Biochemist: A tryptophan sits in a target loop, flanked by an arginine and two aspartates. It belongs to UPF0102 protein INP51_05890 from Lachnospiraceae, and facing it is a 93-residue minibinder.

The target sequence is: MEAACVNNTQKGRAQEERACNYLRGKGYEILNRNFYSRFGEIDIIARQQETIVFIEVKYRENTSAIIPEEAVDYKKRKRIIKTADYYRLKNRIWDDIPCRFDVISMAQEKIIHHANAFGYDGKNLD

The starting binder is: MKYLKEIEKLFKLLEKKGALTEKQVEKMKGDKSKSEFDLIVLLIFSMSVASKNARKLLKAYKKKLKAAQGNPKKDYKVFAELFVEQIKILEKF

Computed backbone of the complex, before any changes:
């Protein structure tokens, strides 16, 4: 009982660490974690080769089902995009540097990485 | 700070427009880890969120900003120019 109540923040941090380890195992370099702005937040910012990747991590406790392409709603996508634009201006990441938005969905032991989950207009990419 | 007066005026303007809360303004004013340049960059972005015309100007400046990037004096100068021009936009609208 006590462990379950105290563990919610620790579970969130543990799941983000699992996502980072997954990404590192795939050759990504982690640039930032929990990048906050007054507009929103980005869980993980990473680099794959020359591409800057903004990553939202979704975890669903107590289910084995992963909810696919609707894991991040449109309002949340817009907040992520705005925060990414601030990160880019602050770090001089101009239009010639490729960028994308990914979602990592996790449920218990499963991890699904949705590369290019949405575009700068906030719409799903096919 | 070279732009202290403009920065103070802008904080009041952005708070009035709802682009920054009073707590956000206090946090930015009290953050001694931020240089004037860091603050100018933050405020450029804040104006660009608050005003379509300010955002259009940032987009128009991107080539100039990229060209200045490798020279710290030019980098600062171009950002400061954009900052001042965006303030003029917000004062009119």
């Amino acid at each position: 009982m006590e462990a379950a109540c105290v563990n919610n923040t620790q579970k969130g941090r543990a799941q983000e660490e699992r996502a980072c380890n997954y990404l590192r195992g795939k050759g990504y370099e982690i640039l930032n974690r929990n990048f906050y702005s007054r507009f929103g937040e980005i869980d993980i910012i990473a680099r794959q080769q020359e591409t800057i990747v903004f990553i939202e991590v979704k975890y669903r406790e107590n289910t084995s089902a992963i909810i696919p392409e609707e894991a991040v709603d449109y309002k949340k996508r817009k907040r992520i995009i705005k925060t990414a634009d601030y990160y880019r201006l602050k770090n001089r990441i101009w239009d010639d540097i490729p960028c994308r938005f990914d979602v990592i969905s996790m449920a218990q032991e499963k991890i699904i990485h949705h590369a290019n989950a949405f575009g700068y207009d906030g719409k799903n990419l096919d | 700070m070279k732009y202290l007066k403009e920065i103070e005026k802008l904080f009041k303007l952005l708070e009035k427009k709802g682009a920054l809360t009073e707590k956000q303004v206090e946090k930015m004013k009290g953050d001694k880890s931020k240089s004037e340049f860091d603050l100018i960059v933050l405020l450029i972005f804040s104006m660009s969120v608050a005003s379509k015309n300010a955002r259009k100007l940032l987009k128009a400046y991107k080539k100039k900003l990229k060209a200045a990037q490798g020279n710290p004096k030019k980098d600062y100068k171009v950002f400061a120019e954009l900052f001042v021009e965006q303030i003029k936009i917000l004062e009119k609208f």

Structural biologist: That is the target's W94, near R92, D95 and D96. The site also includes a helix bearing Y86 and L89, and a loop bearing R38 and F39. The structures are computed, so every binding effect is a prediction rather than a measurement. We compare each candidate with the parent, the best design so far.

Biochemist: Do the binder swaps K to H at position 62 and D to I at position 75 push affinity up or down?

Structural biologist: Far down, in the prediction. The parent's K62 and D75 form salt bridges with the target's D95 and R92, respectively, and this candidate has no reliable placement. Mostly neutral histidine and nonpolar isoleucine probably replace those charges poorly, though I can't separate their effects.

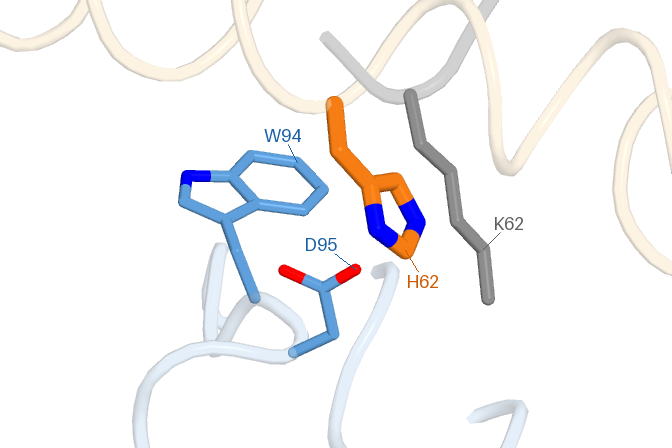
K to H at binder position 62 is shown near target W94 and D95, with the old side chain gray, the new one orange and target residues blue. The close-ups each come from a single predicted structure, whose polar contacts are dashed; the description keeps to bonds found in a majority of the models.

Biochemist: True or false: F to A at position 45 with L to I at position 65 weakens binding.

Structural biologist: True, predicted binding is much weaker. The parent's F45, in helix 3, lies against target F39, K82, D85, Y86 and L89, while its L65 meets W94. No convincing complex emerges. Losing that broad aromatic surface is a plausible cause, but the reshaped side chain at 65 may contribute.

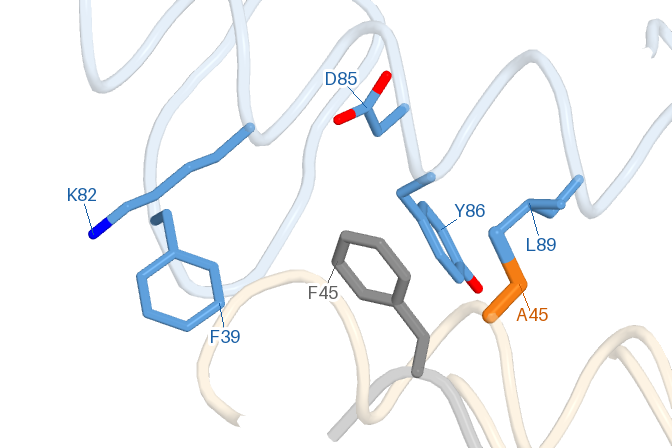
F to A at binder position 45, with target F39, K82, D85, Y86 and L89.

Biochemist: Choose a label for L to V at position 58 with Q to E at position 69: beneficial, detrimental or neutral.

Structural biologist: Strongly detrimental, as modelled. The parent's L58 grazes target L89, and its Q69 rests against R92 and hydrogen-bonds to W94. The candidate's position is uncertain, so I can't tell whether the shorter side chain or the new charge matters more.

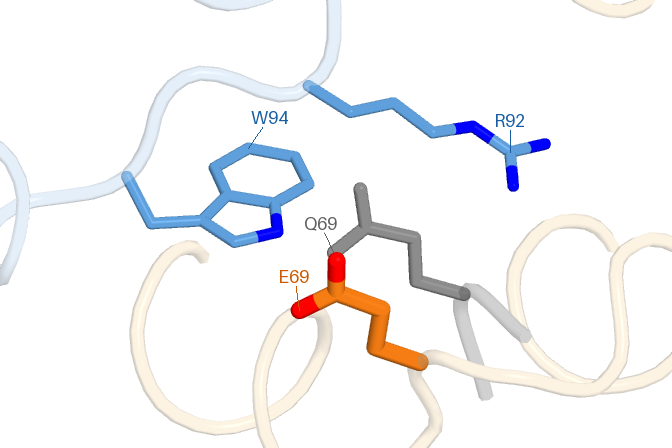
Q to E at binder position 69, with target R92 and W94.

Biochemist: Would you keep or drop V to I at position 49 with K to I at position 66?

Structural biologist: Drop it; expected binding suffers badly. The parent's V49 touches target F39, while its K66 lies along W94 and pairs with D96. Isoleucine cannot form that salt bridge, which may help explain why this pair has no dependable binding mode.

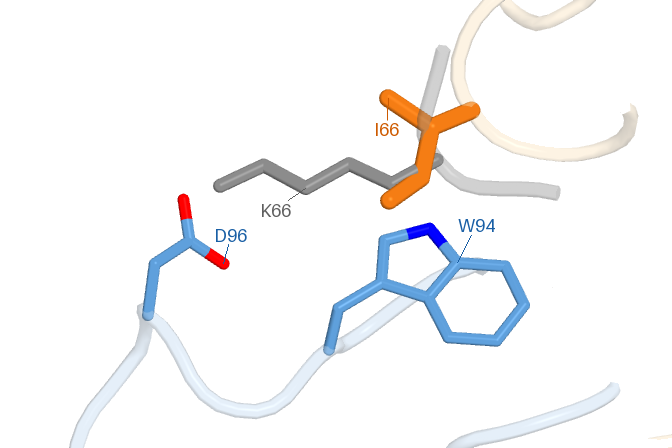
K to I at binder position 66, with target W94 and D96.

Biochemist: Explain briefly how K to W at position 66, alone, changes binding.

Structural biologist: It sharply erodes predicted binding, and the docking becomes uncertain. Lysine offers a flexible hydrocarbon stem to the target's W94 and a positive tip to D96. I infer that a bulky neutral ring can't do both jobs.

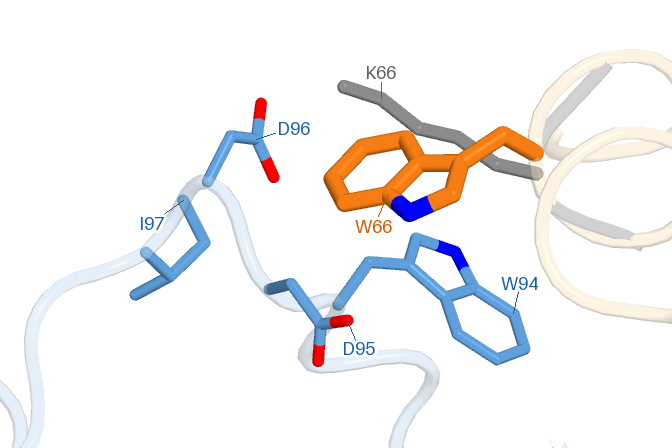
K to W at binder position 66, overlaid on the parent's pose, with target W94, D95, D96 and I97.

Biochemist: Which way does affinity move with V to I at position 49 and F to N at position 79?

Structural biologist: Steeply down, by the computation. The binder's I49 still meets target F39, but N79 gives up the contacts F79 makes with L89 and R92. The binder's Q69 also loses its hydrogen bond to W94, although its V41 gains contact with Y86. I suspect the missing ring, without a single swap to confirm it.

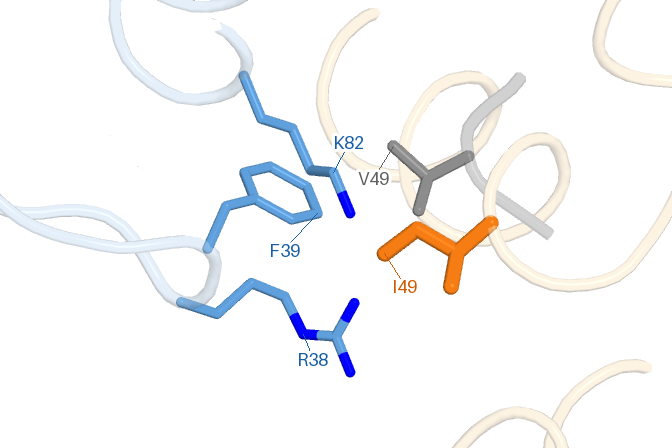
V to I at binder position 49, with target R38, F39 and K82.

Biochemist: True or false: F to Y at position 37 makes a weaker binder.

Structural biologist: True, it is predicted to be weaker. Either ring only brushes the target's R92, so the contacts don't explain the cost of the added hydroxyl.

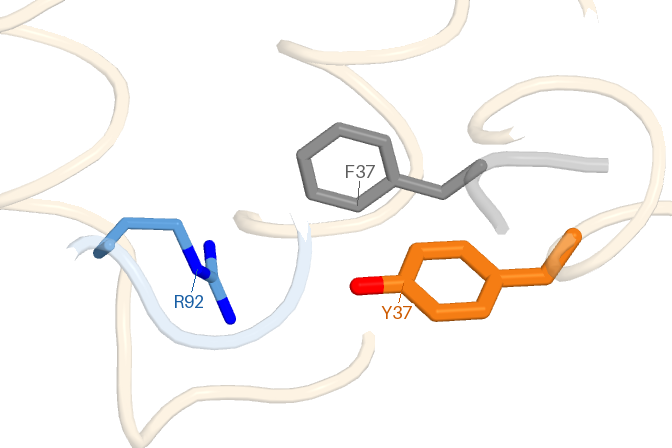
F to Y at binder position 37, with target R92.

Biochemist: Is V to E at position 41 with F to Y at position 45 beneficial, detrimental or neutral?

Structural biologist: Highly detrimental to modelled binding. Both parent residues lie against the target's L89, and the candidate finds no trustworthy arrangement. Burying a charge or a hydroxyl in that greasy patch is probably costly, and either swap could be responsible.

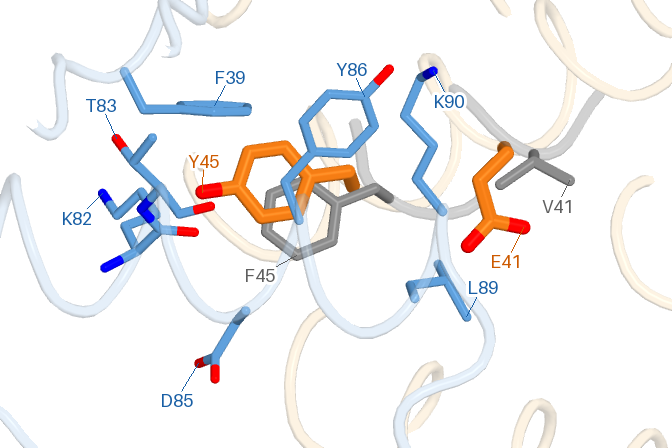
V to E at binder position 41 and F to Y at 45, overlaid on the parent's pose, with target residues including F39, Y86 and L89.

Biochemist: Keep or drop I to N at position 44 with Q to E at position 69?

Structural biologist: Drop it; computed binding is far poorer. The binder's E69 preserves glutamine's contact with target R92 and its hydrogen bond to W94, while N44 loses isoleucine's faint touch on L89. That hardly explains so large a fall. Asparagine might unsettle helix 3, but the new charge remains a suspect too.

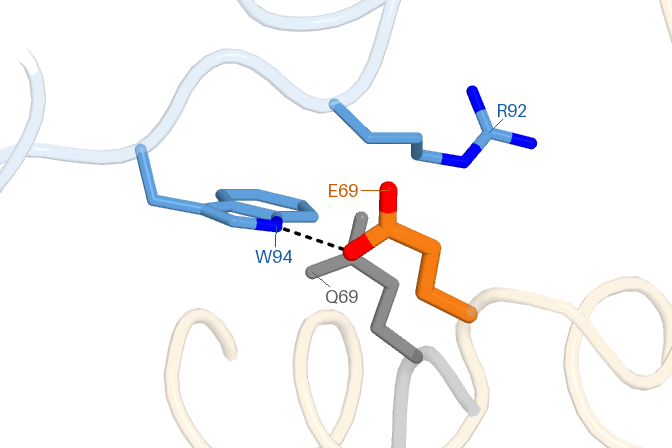
Q to E at binder position 69, beside target R92 and W94.

Biochemist: What does L to R at position 58 do?

Structural biologist: It greatly weakens expected binding. The parent's leucine, in helix 4, only just reaches target L89, yet with arginine no clear complex forms. A long, charged side chain probably fits badly at the edge of this hydrophobic patch.

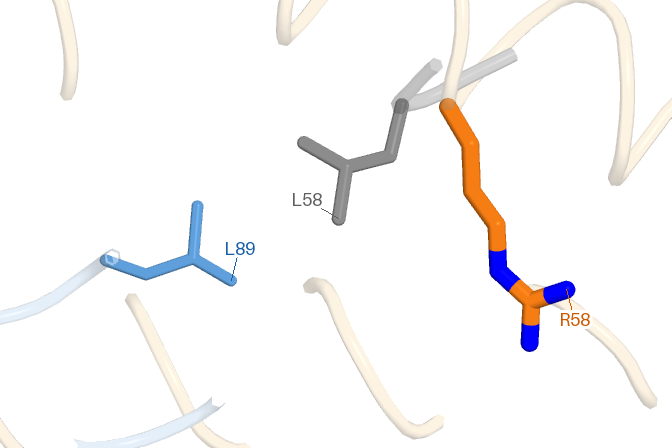
L to R at binder position 58, with target L89.

Biochemist: I'd welcome your opinion on whether V to I at position 41 pushes affinity up or down.

Structural biologist: Up, in the prediction, so this becomes the parent. Like valine, the binder's I41 sits against target L89, while its F45 loses contact with that leucine. The extra carbon may fill the space more snugly while keeping it nonpolar.

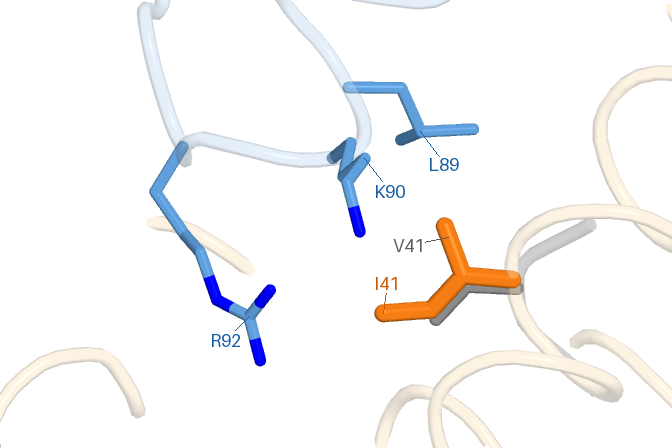
V to I at binder position 41, with target L89, K90 and R92.

Biochemist: True or false: adding L to A at position 10 and F to L at position 37 weakens binding.

Structural biologist: False, modelled binding strengthens, and both swaps join I41 in the parent. Binder position 10, in helix 1, has no lasting target contact either way, and L37 skims target R92 just as phenylalanine does. The contacts don't explain the gain, and neither swap can claim it alone.

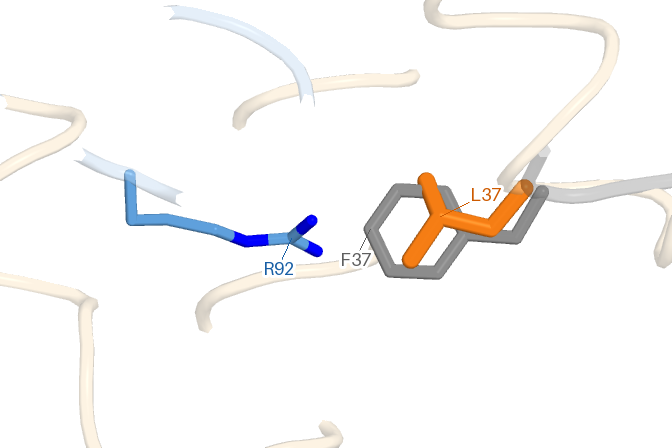
F to L at binder position 37, with target R92.

Biochemist: How would you label L to E at position 65?

Structural biologist: Severely detrimental to predicted binding. Glutamate still lies against the target's W94, but its neighbours rearrange. Binder K66 loses both W94 and the salt bridge to D96, and binder Q69 no longer rests on R92. The binder's D75 and K62 gain packing against R92 and W94, respectively, but K62 also nears the like-charged target R88. An acid here seems to disturb the whole cluster around the tryptophan.

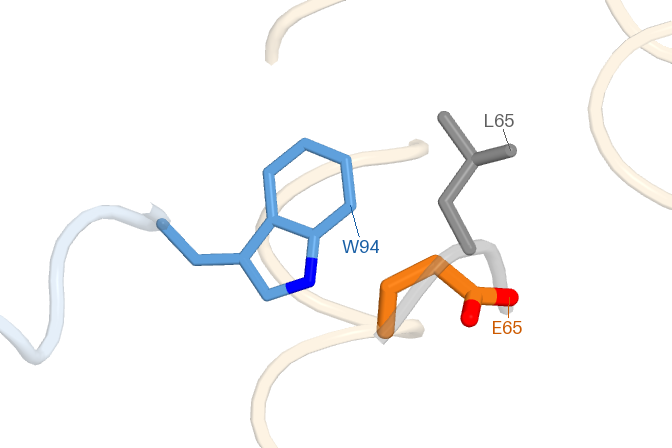
L to E at binder position 65, with target W94.

Biochemist: Would you keep L to Q at position 65 with D to A at position 75?

Structural biologist: Drop it; computed binding suffers greatly, with no reliable placement. The pair puts a polar amide where leucine meets target W94 and removes the acid that pairs with target R92. Either could account for the loss.

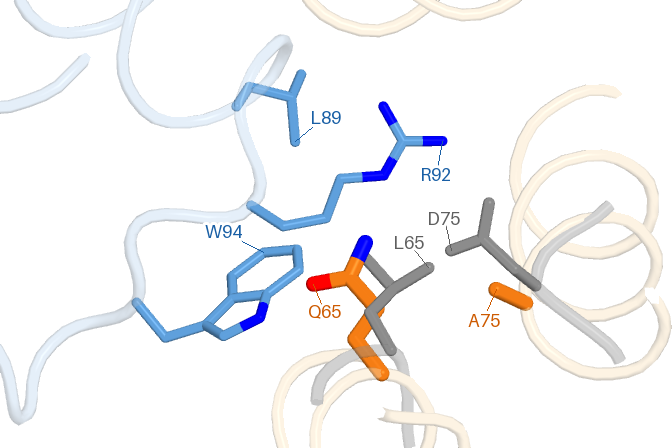
L to Q at binder position 65 and D to A at 75, overlaid on the parent's pose, with target L89, R92 and W94.

Biochemist: Briefly, how does A to G at position 19 change binding?

Structural biologist: It erodes predicted binding heavily. The parent's A19, in a loop, makes a backbone hydrogen bond to target R38. G19 holds no consistent contact, although binder K62 gains one with W94. Glycine has the same backbone groups, so I infer that its flexibility lets the loop drift.

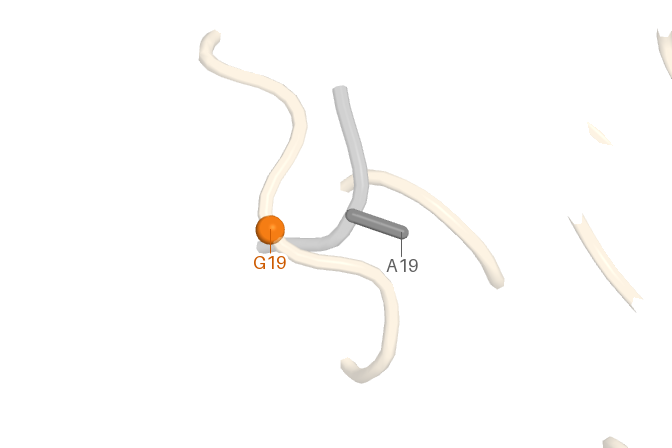
A to G at binder position 19, with no target residue close enough to draw.

Biochemist: Up or down for A to S at position 19 with D to E at position 75?

Structural biologist: Far down in expected affinity, and the bound orientation is unclear. In principle, serine could keep the backbone bond to target R38, and glutamate the salt bridge to R92. Geometry may therefore matter at one or both positions.

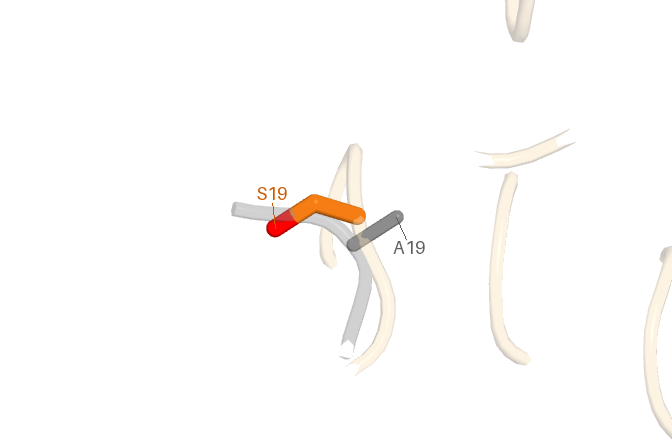
A to S at binder position 19, overlaid on the parent's pose, with no target residue close enough to draw.

Biochemist: True or false: V to M at position 49 with K to N at position 62 gives a weaker binder.

Structural biologist: True, as modelled. The binder's M49 keeps target F39 and also reaches K82, and its D38 gains a salt bridge to K90. However, its N62 makes a hydrogen bond to D95 where lysine has a salt bridge. That trade may outweigh the gains, or methionine may fit less well.

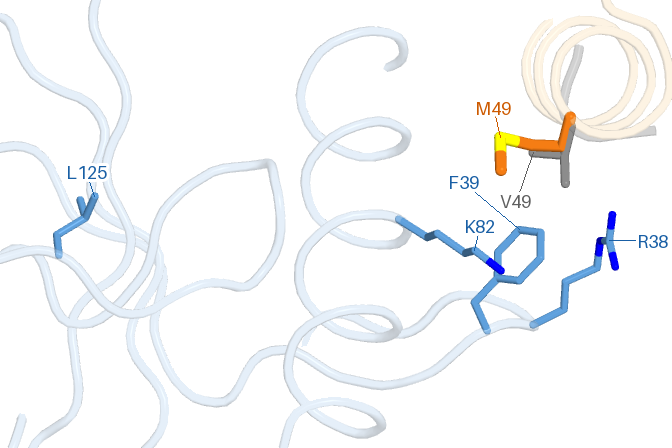
V to M at binder position 49, with target R38, F39, K82 and L125.

Biochemist: Pick a label for I to Y at position 41 with L to V at position 65.

Structural biologist: Very detrimental, by the prediction. The parent's I41 meets target L89 and its L65 meets W94, whereas the candidate has no settled binding mode. Tyrosine may crowd the first spot, and valine may fall short of the second.

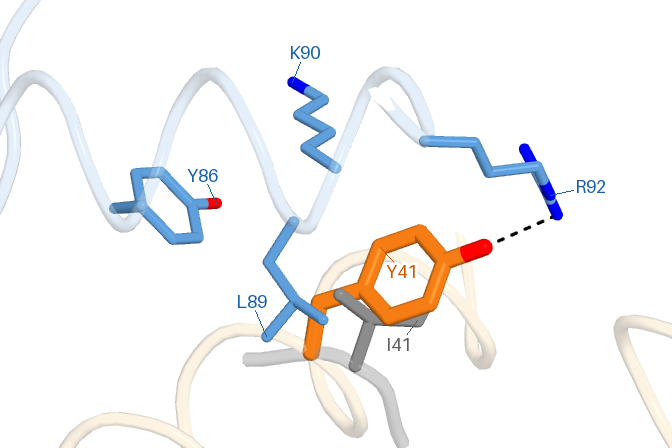
I to Y at binder position 41, with target Y86, L89, K90 and R92.

Biochemist: Keep or drop I to W at position 41?

Structural biologist: Drop it; expected binding is much worse. Isoleucine's fit against target L89 gives way to an uncertain complex. Since isoleucine outperforms both valine and tryptophan in the models, this spot seems to have room for only a little extra bulk.

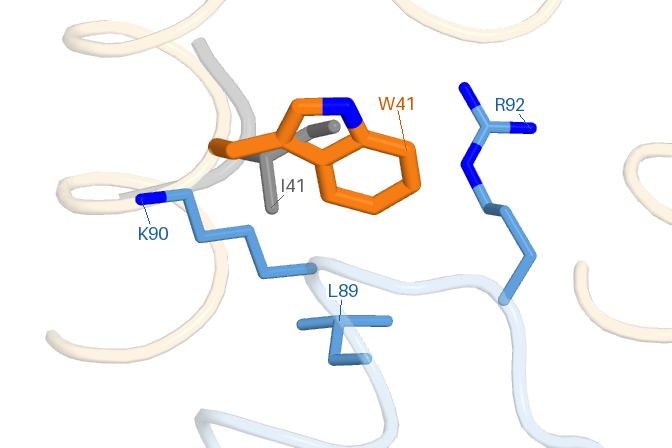
I to W at binder position 41, with target L89, K90 and R92.

Biochemist: Which design comes out best overall?

Structural biologist: The one carrying L to A at position 10, F to L at position 37 and V to I at position 41. It is predicted to bind far better than the start, with a confidently modelled interface. Its L58 now sits more fully against target L89, and its F45 touches L89 again but no longer K82.

Its sequence is: MKYLKEIEKAFKLLEKKGALTEKQVEKMKGDKSKSELDLIILLIFSMSVASKNARKLLKAYKKKLKAAQGNPKKDYKVFAELFVEQIKILEKF

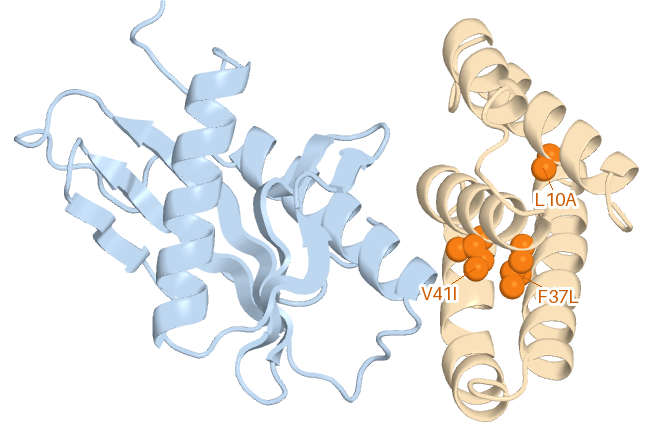
The whole final complex, with the target pale blue, the binder pale orange and side chains that differ from the start as orange spheres.

Biochemist: So what does this target want from a binder?

Structural biologist: The predictions favor a closely fitted hydrophobic centre. The target's L89 is surrounded by the binder's aliphatic I41 and L58 and aromatic F45 and F79. Binder L42 meets Y86, binder V49 meets F39, and F45 spans both rings.

Around the target's W94, they favor leucine at binder position 65, a hydrogen-bonding glutamine at 69, and complementary charges: lysines at 62 and 66 for D95 and D96, and aspartate at 75 for R92. Alanine at 19 is preferred for the backbone bond to target R38. Several of these preferences rest only on paired swaps, and position 42 is never varied.

The clearest predicted penalties come from single swaps in the binder: tryptophan at 41 or 66, arginine at 58, glutamate at 65, glycine at 19 and, less severely, tyrosine at 37. Overall, the models favor keeping the salt bridges intact and keeping charge and excess bulk out of the hydrophobic centre.